# Designing a Minibinder for Nitrogen Regulatory Protein P-II, One Swap at a Time

The target is nitrogen regulatory protein P-II from Syntrophus, shown here as a sequence that may be one domain of it.

Target sequence: MMKMLMIVYAETVDQDVMAALAQVDIKKFIKMERVMGRSPEIENMAQEGSIYWTEKYILLMLAVKDEEVQNVTDMFRKLKKEHPVKGGYHVFVVPMEQLL

Starting binder, 84 residues: DDDDDDDDDFILFLKIIDDDGQAYPAAIDFRLAEDDVYEADISVFRSREELEEYLREKFGDDFDEEDIEKLVDKVLDAFGLGDL

Folding the sequences together gives this model.
Amino acid sequence: MMKMLMIVYAETVDQDVMAALAQVDIKKFIKMERVMGRSPEIENMAQEGSIYWTEKYILLMLAVKDEEVQNVTDMFRKLKKEHPVKGGYHVFVVPMEQLL
Amino acid sequence: DDDDDDDDDFILFLKIIDDDGQAYPAAIDFRLAEDDVYEADISVFRSREELEEYLREKFGDDFDEEDIEKLVDKVLDAFGLGDL
């Protein structure tokens, strides 16, 4: 069974994300660039305003087996500690069914 | 109590291109459901007015109408759709 992992992060750490994916031998993904997002963490860190919006996020989509979901999410937890970035890393686990 | 489950919500704006090559602004709204699994609702906006109504629904309690219009402009400009 599969889950879709949808991961959002600032483009400035994309090289680190790609290196991490290579280490766990993940070769298949869809990457969208120039994604605009809202992050409450940036609000608290970057300025006193209520909403921070950026068009420099990347959305990464991975289809992952259920038994590998925690391994992949742990990889992103490690990335967050080793390569922190404004806007953070946002990992969403979404149900999916692959028809083909 | 002041920290409802809405603190885990996250909204992304992106550009969707249909089969005819027409571009539309869109949003993905991630909401935490059960067992750390998210619901992802996708909305595609065919007009500026649809995007404005969506933003007013999501942020109208926090922003006045002028701020909502600025958000509309910001989203559209991010994707080169400012003439929508």

Everything below is computed, not measured: a model generated the interfaces, and their scores supplied the predicted effects on binding.

## 1. L14V

What happens when Leu14, in the binder's first strand, becomes the smaller valine? The swap is predicted to boost binding, and it is carried forward. Leu14 rests against the target's Met32. Val14 keeps that contact and adds one with the target's Val35. Both side chains are greasy, so the likely reason is a better fit, with the shorter one meeting two nonpolar neighbors instead of one.

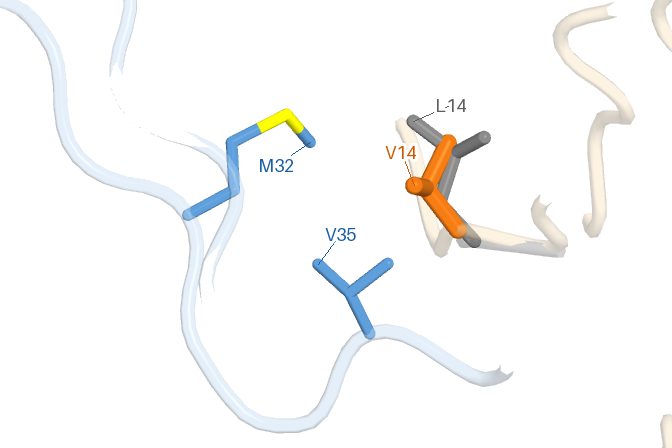
Close-up of L14V, with the old side chain in gray, the new one in orange and the target's Met32 and Val35 in blue. The close-ups each come from a single predicted structure, whose polar contacts are dashed; only those that persist from model to model count as bonds in the text.

## 2. D2Y + A40G

Can the binder take an aromatic ring in its acidic N-terminal tail, D2Y, while Ala40 in strand 3 loses its small side chain, A40G? Together these swaps are predicted to diminish binding severely, so the best design so far stays as it was. Asp2 had no steady contact with the target, while Ala40 lightly touched the target's Met6 and Val94. With both changes, the model no longer settles on a confident arrangement, so there are no new contacts to read. Losing Ala40's methyl group may contribute, but the pair was not separated.

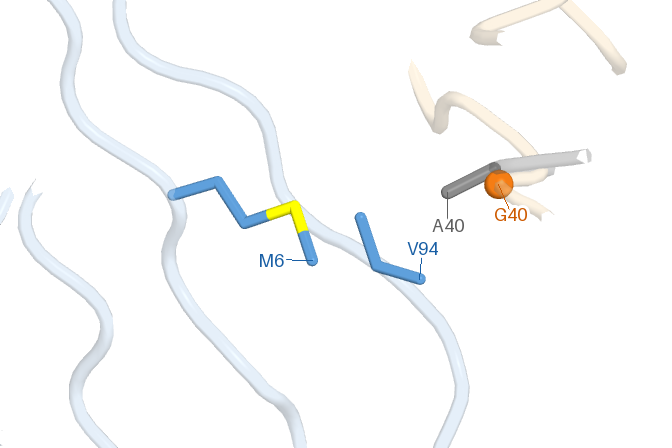
Close-up of A40G, showing the target's Met6 and Val94.

## 3. I11D + K15T

Would strand 1 accept a negative charge at position 11, I11D, along with the loss of a positive one at position 15, K15T? The modelled interaction gets far weaker, and neither swap is kept. Ile11 had been in light contact with the target's Met36, Gly37 and Trp53. Lys15 sat near the target's Arg34, a pairing of like charges that looks unhelpful on paper. Removing that clash does not rescue the pair. A plausible reason is that a charged aspartate is a poor match for the nonpolar side chains around position 11.

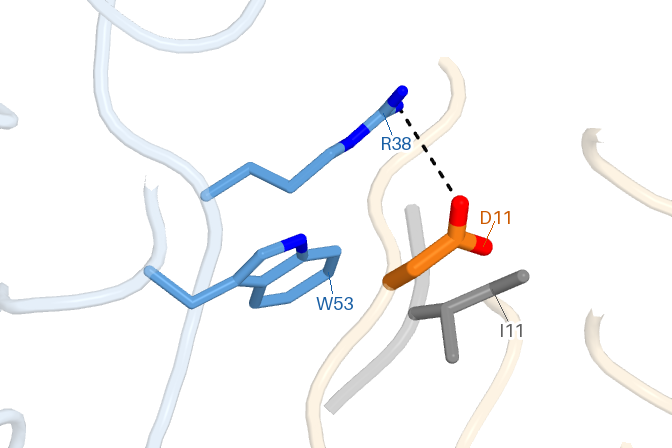
Close-up of I11D, showing the target's Arg38 and Trp53.

## 4. F30M + F63I

Do two phenylalanines need their rings? This step replaces one in strand 2, F30M, and one in a loop, F63I. Binding is predicted to drop sharply, and the best design so far is unchanged. Phe30 lies against the target's Met6 and Phe92, and Phe63 touches the target's Met45. Both replacements are still greasy, so lost hydrophobicity alone is an unlikely explanation. The missing aromatic rings may matter, though the step cannot say which one counts more.

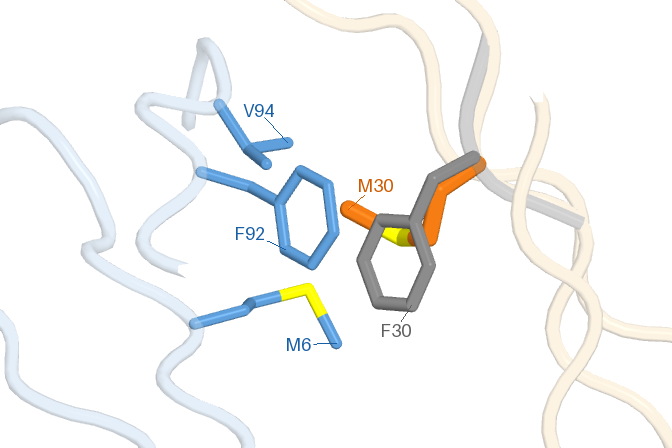
Close-up of F30M, showing the target's Met6, Phe92 and Val94.

## 5. V37E + F63L

What if strand 3 gains a negative charge, V37E, while the loop phenylalanine is changed to leucine, F63L? The pair is predicted to boost binding, and both swaps are carried forward. Val37 touched only the target's Pro95. Glu37 keeps that contact and forms a salt bridge with the target's Lys3. Leu63, by contrast, has no steady contact, where Phe63 had met Met45. The opposite charges at position 37 offer the likelier explanation, but the two swaps were not tested apart.

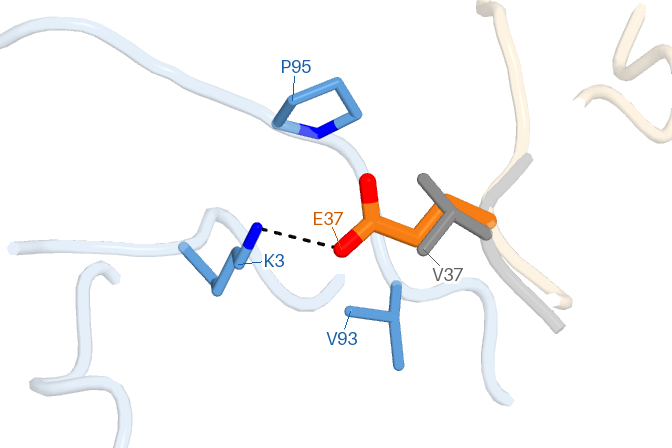
Close-up of V37E, showing the target's Lys3, Val93 and Pro95.

## 6. F10N + F13L

Strand 1 carries two phenylalanines close together. Can one become polar, F10N, and the other lose its ring, F13L? The modelled interaction becomes much weaker, and both swaps are dropped. Phe10 sits among the target's Val8, His90 and Phe92. Phe13 touches the target's Met36 and Trp53, and its backbone pairs with that of Met36. The new interface has no confident arrangement. Placing a polar asparagine among largely nonpolar neighbors probably hurts, but F13L may share the blame.

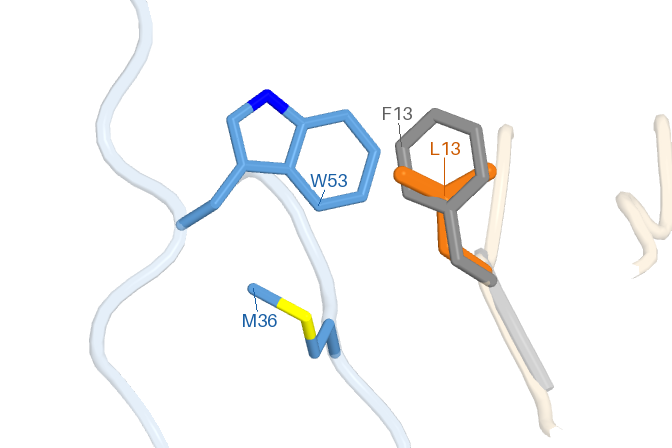
Close-up of F13L, showing the target's Met36 and Trp53.

## 7. A33L + A78H

Do larger side chains help at two alanines, one in strand 2, A33L, and one in helix 2, A78H? Predicted binding is essentially level, so the best design so far stays in place. The contacts do grow. Leu33 reaches the target's Pro95, where Ala33 touched nothing steadily. His78 keeps the backbone hydrogen bond to the target's Arg34, adds a side-chain hydrogen bond to that residue's backbone, and touches Arg34, Met36 and Glu55. Elsewhere, the binder's Ile28 gains the target's Met6. Nothing in these contacts explains why the extra reach brings no gain.

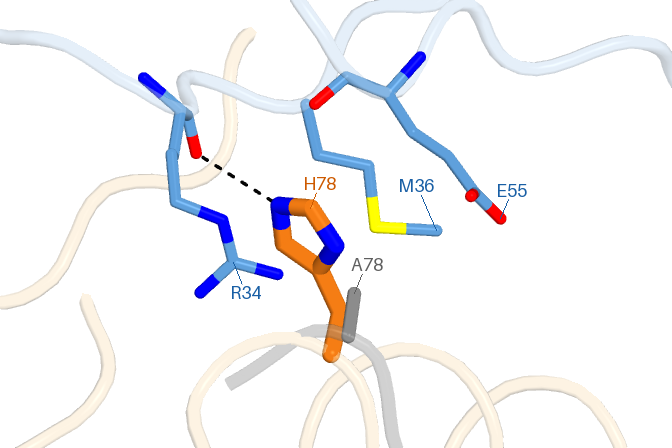
Close-up of A78H, showing the target's Arg34, Met36 and Glu55.

## 8. E49K

Does reversing a charge in helix 1, E49K, change anything? The predicted effect is negligible, and the swap is not carried forward. Neither Glu49 nor Lys49 has a steady contact with the target, which fits the flat result. The binder's Ile11 does gain a contact with the target's Trp53, but without a visible benefit.

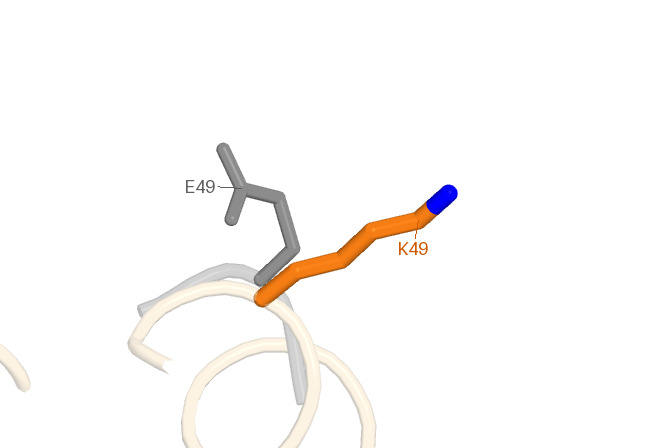
Close-up of E49K, with no target residue near enough to be drawn.

## 9. F30Y + L71R

Could Phe30 carry an added hydroxyl group, F30Y, while Leu71 in helix 2 becomes a long, charged arginine, L71R? Binding is predicted to suffer badly, and the best design so far remains. Phe30 lies against Met6 and Phe92 of the target, while Leu71 rests on its Trp53. The model finds no arrangement it trusts for the new pair. Both swaps bring polarity to greasy contacts, a likely problem, though their shares cannot be told apart.

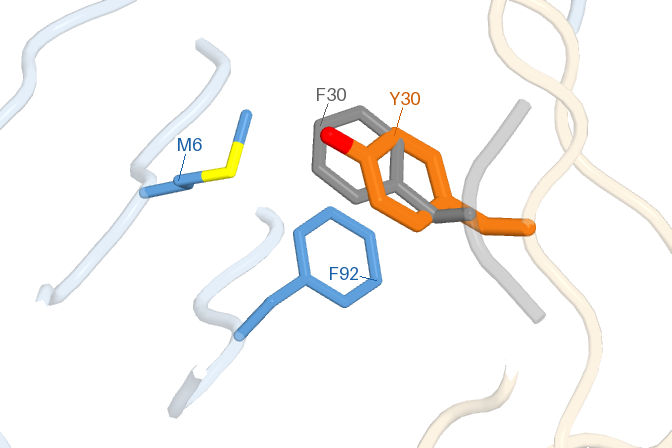
Close-up of F30Y, showing the target's Met6 and Phe92.

## 10. F10T + L63M

Is a small, partly polar side chain enough at position 10, F10T, if loop residue 63 also changes, L63M? It appears not: the modelled interaction gets far weaker, and both swaps are left behind. Phe10 had touched the target's Val8, His90 and Phe92, whereas Leu63 had no steady contact to lose. That makes the missing ring at position 10 the more likely culprit, since threonine is too small to fill the same space. It remains an inference, because the swaps came together.

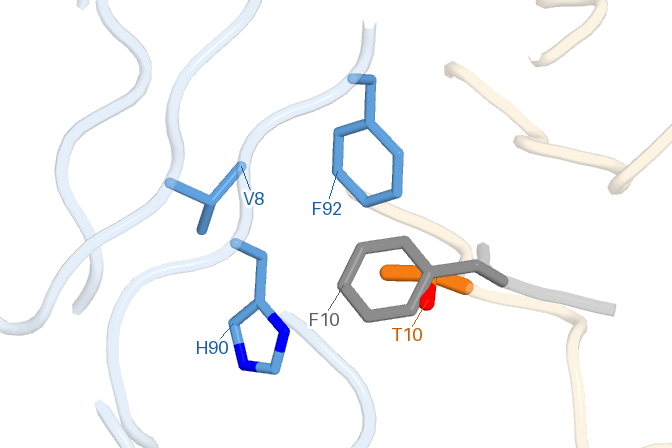
Close-up of F10T, showing the target's Val8, His90 and Phe92.

## 11. L71F

Would an aromatic ring at position 71 in helix 2, L71F, suit the target better than leucine? This single swap is predicted to diminish binding by a wide margin, so Leu71 stays. Phe71 keeps the contact with the target's Trp53 and adds Met45. Around it, however, the binder's Phe59 loses Trp53, and Ala78 trades the target's Glu55 for Met36, which Phe79 also now touches. The bulkier ring may disturb its neighbors, at a cost its own new contact does not repay.

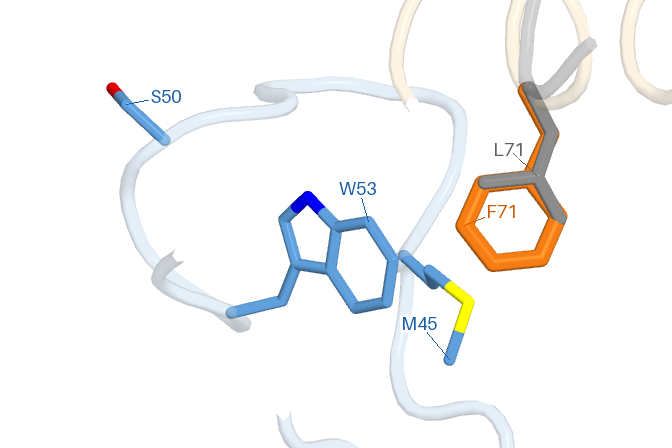
Close-up of L71F, showing the target's Met45, Ser50 and Trp53.

## 12. L71M

If a ring is too bulky, what about a slender, flexible side chain at the same place, L71M? The modelled interaction still gets weaker, though less drastically than with phenylalanine, and the swap is not kept. Met71 holds on to the target's Trp53, but the binder's Val75 loses its contact with Met36. Leucine's shape seems to suit this spot, since a similarly greasy replacement falls short.

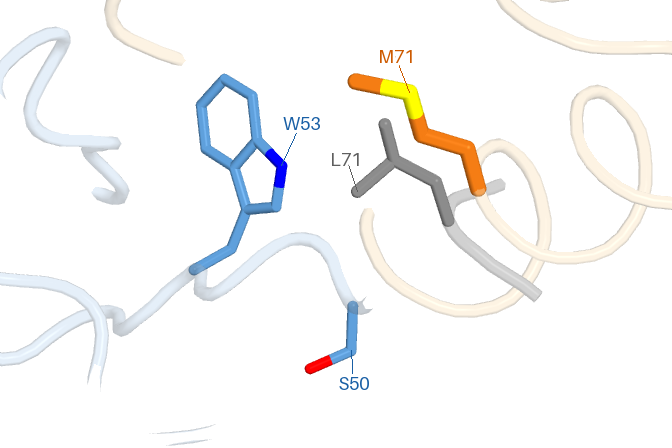
Close-up of L71M, showing the target's Ser50 and Trp53.

## 13. F30W + K74E

Can position 30 hold an even larger aromatic, F30W, while Lys74 in helix 2 switches charge, K74E? Predicted binding falls steeply, and the best design so far stands. Phe30 touches the target's Met6 and Phe92. Lys74 rests on the target's Trp53, and its side chain hydrogen-bonds to that residue's backbone. Tryptophan may be too big for the space phenylalanine fills, but losing the lysine could matter just as much.

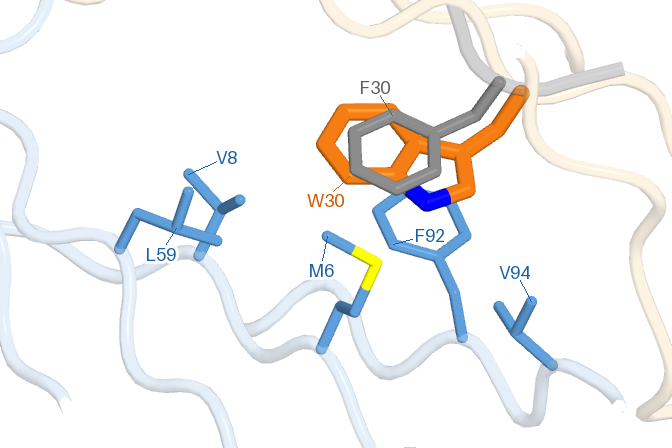
Close-up of F30W, showing the target's Met6, Val8, Leu59, Phe92 and Val94.

## 14. Y38W + F59N

What follows when Tyr38 in strand 3 becomes a bulkier aromatic, Y38W, and Phe59 in helix 1 becomes polar, F59N? The pair is predicted to weaken binding greatly, and neither swap is carried forward. Tyr38 sits against the target's Phe92, and its backbone pairs with that of Val93. Phe59 touches the target's Trp53. Asparagine is a poor stand-in for a greasy ring beside tryptophan, which may explain part of the loss.

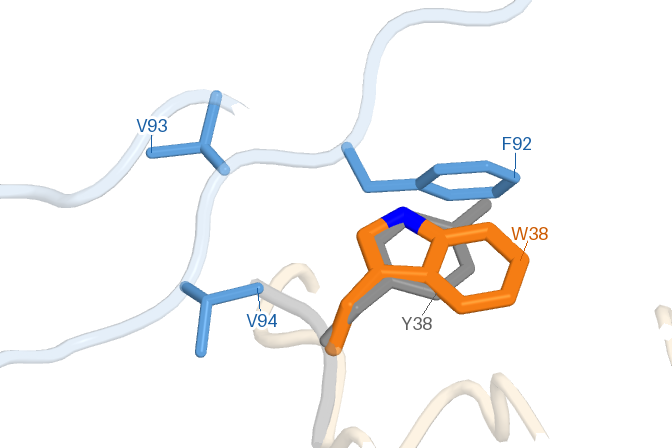
Close-up of Y38W, showing the target's Phe92, Val93 and Val94.

## 15. L12I + L63Y

Does reshaping a greasy residue in strand 1, L12I, work alongside a tyrosine in the loop, L63Y? The modelled interaction gets stronger, and both swaps join the best design so far. Ile12 keeps Leu12's contacts with the target's Val8 and Val35 and adds Leu59. Tyr63 makes hydrogen bonds to the target's Arg38 and Trp53 and touches Ile51, where Leu63 had nothing steady. Tyrosine's mix of ring and hydroxyl suits such mixed surroundings, although the credit may be shared.

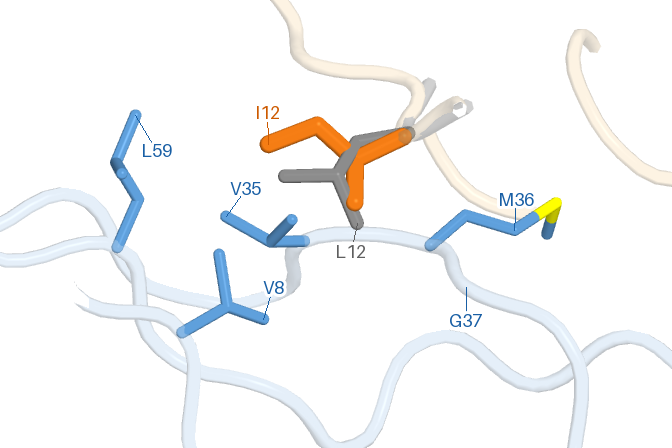
Close-up of L12I, showing the target's Val8, Val35, Met36, Gly37 and Leu59.

## 16. Y38L + D67Q

Can Tyr38 give up its ring altogether, Y38L, while Asp67 in helix 2 loses its charge, D67Q? Binding is predicted to decline severely, and the best design so far is untouched. Tyr38 had contacted the target's Phe92 and paired through its backbone with Val93, while Asp67 touched Ser50 and Ile51. Leucine cannot offer the ring that faced Phe92, a possible reason, but D67Q may also contribute.

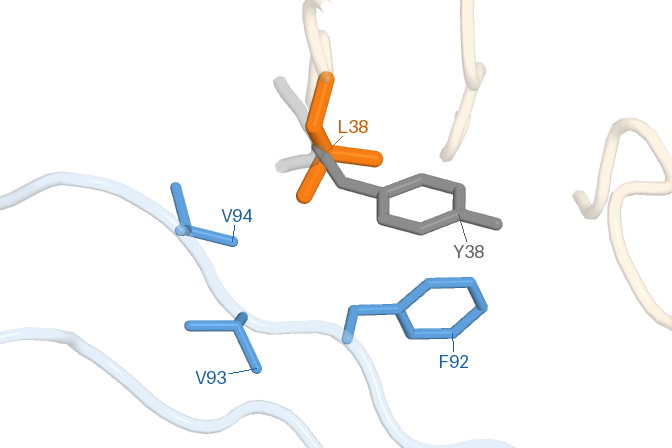
Close-up of Y38L, showing the target's Phe92, Val93 and Val94.

## 17. A33L + D62E

What does A33L do when it is paired with a slightly longer acid in helix 1, D62E? The pair is predicted to boost binding, and both swaps are carried forward. Leu33 again gains the target's Pro95. Glu62 forms a salt bridge with the target's Arg38, which Asp62 did not reach steadily. The added length probably brings the opposite charges together, though A33L could also contribute.

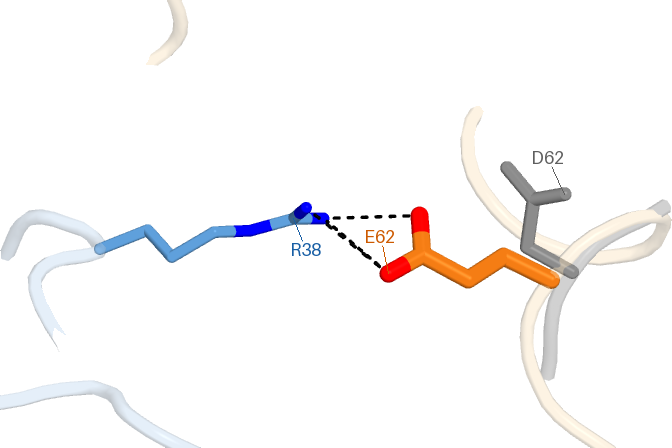
Close-up of D62E, showing the target's Arg38.

## The design that comes out on top

The best design overall is the one from this last step. It combines L12I, L14V, A33L, V37E, D62E and F63Y, and its predicted binding is far stronger than the starting design's.

Final binder: DDDDDDDDDFIIFVKIIDDDGQAYPAAIDFRLLEDDEYEADISVFRSREELEEYLREKFGDEYDEEDIEKLVDKVLDAFGLGDL

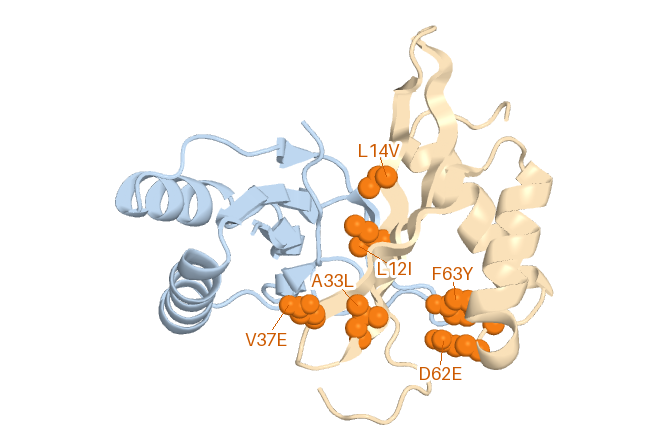
The whole final complex, with the target in pale blue, the binder in pale orange and the side chains that differ from the start as orange spheres.

## What this target wants from a binder

The predictions favor a greasy core with well-placed charges at its edges. In strand 1, Phe10 meets Val8, His90 and Phe92 of the target, and both smaller, more polar replacements fared badly, each alongside another swap. Position 12 favors isoleucine and position 14 favors valine, the latter shown by a swap made alone.

Phe30 and Tyr38 both face the target's Phe92. Methionine, tyrosine and tryptophan all failed at 30, as did tryptophan and leucine at 38. Every one of those steps included a second swap, so keeping the original residues is sensible but not proven necessary.

The target's Trp53 wants greasy company, notably Phe13, Phe59 and Leu71. The evidence is firmest at 71, where phenylalanine and methionine each lost ground alone. Lys74 also belongs here, with its hydrogen bond to Trp53's backbone.

At the edges, the predictions favor acids that meet the target's basic residues: Glu37 with Lys3, and Glu62 with Arg38. Tyr63 adds a hydrogen bond to Trp53, and Leu33 a contact with Pro95. All four arrived in pairs, so their individual worth is uncertain.

Avoid putting charge or polarity into the greasy center, and don't assume that more contacts mean tighter predicted binding: A33L + A78H added several and gained nothing.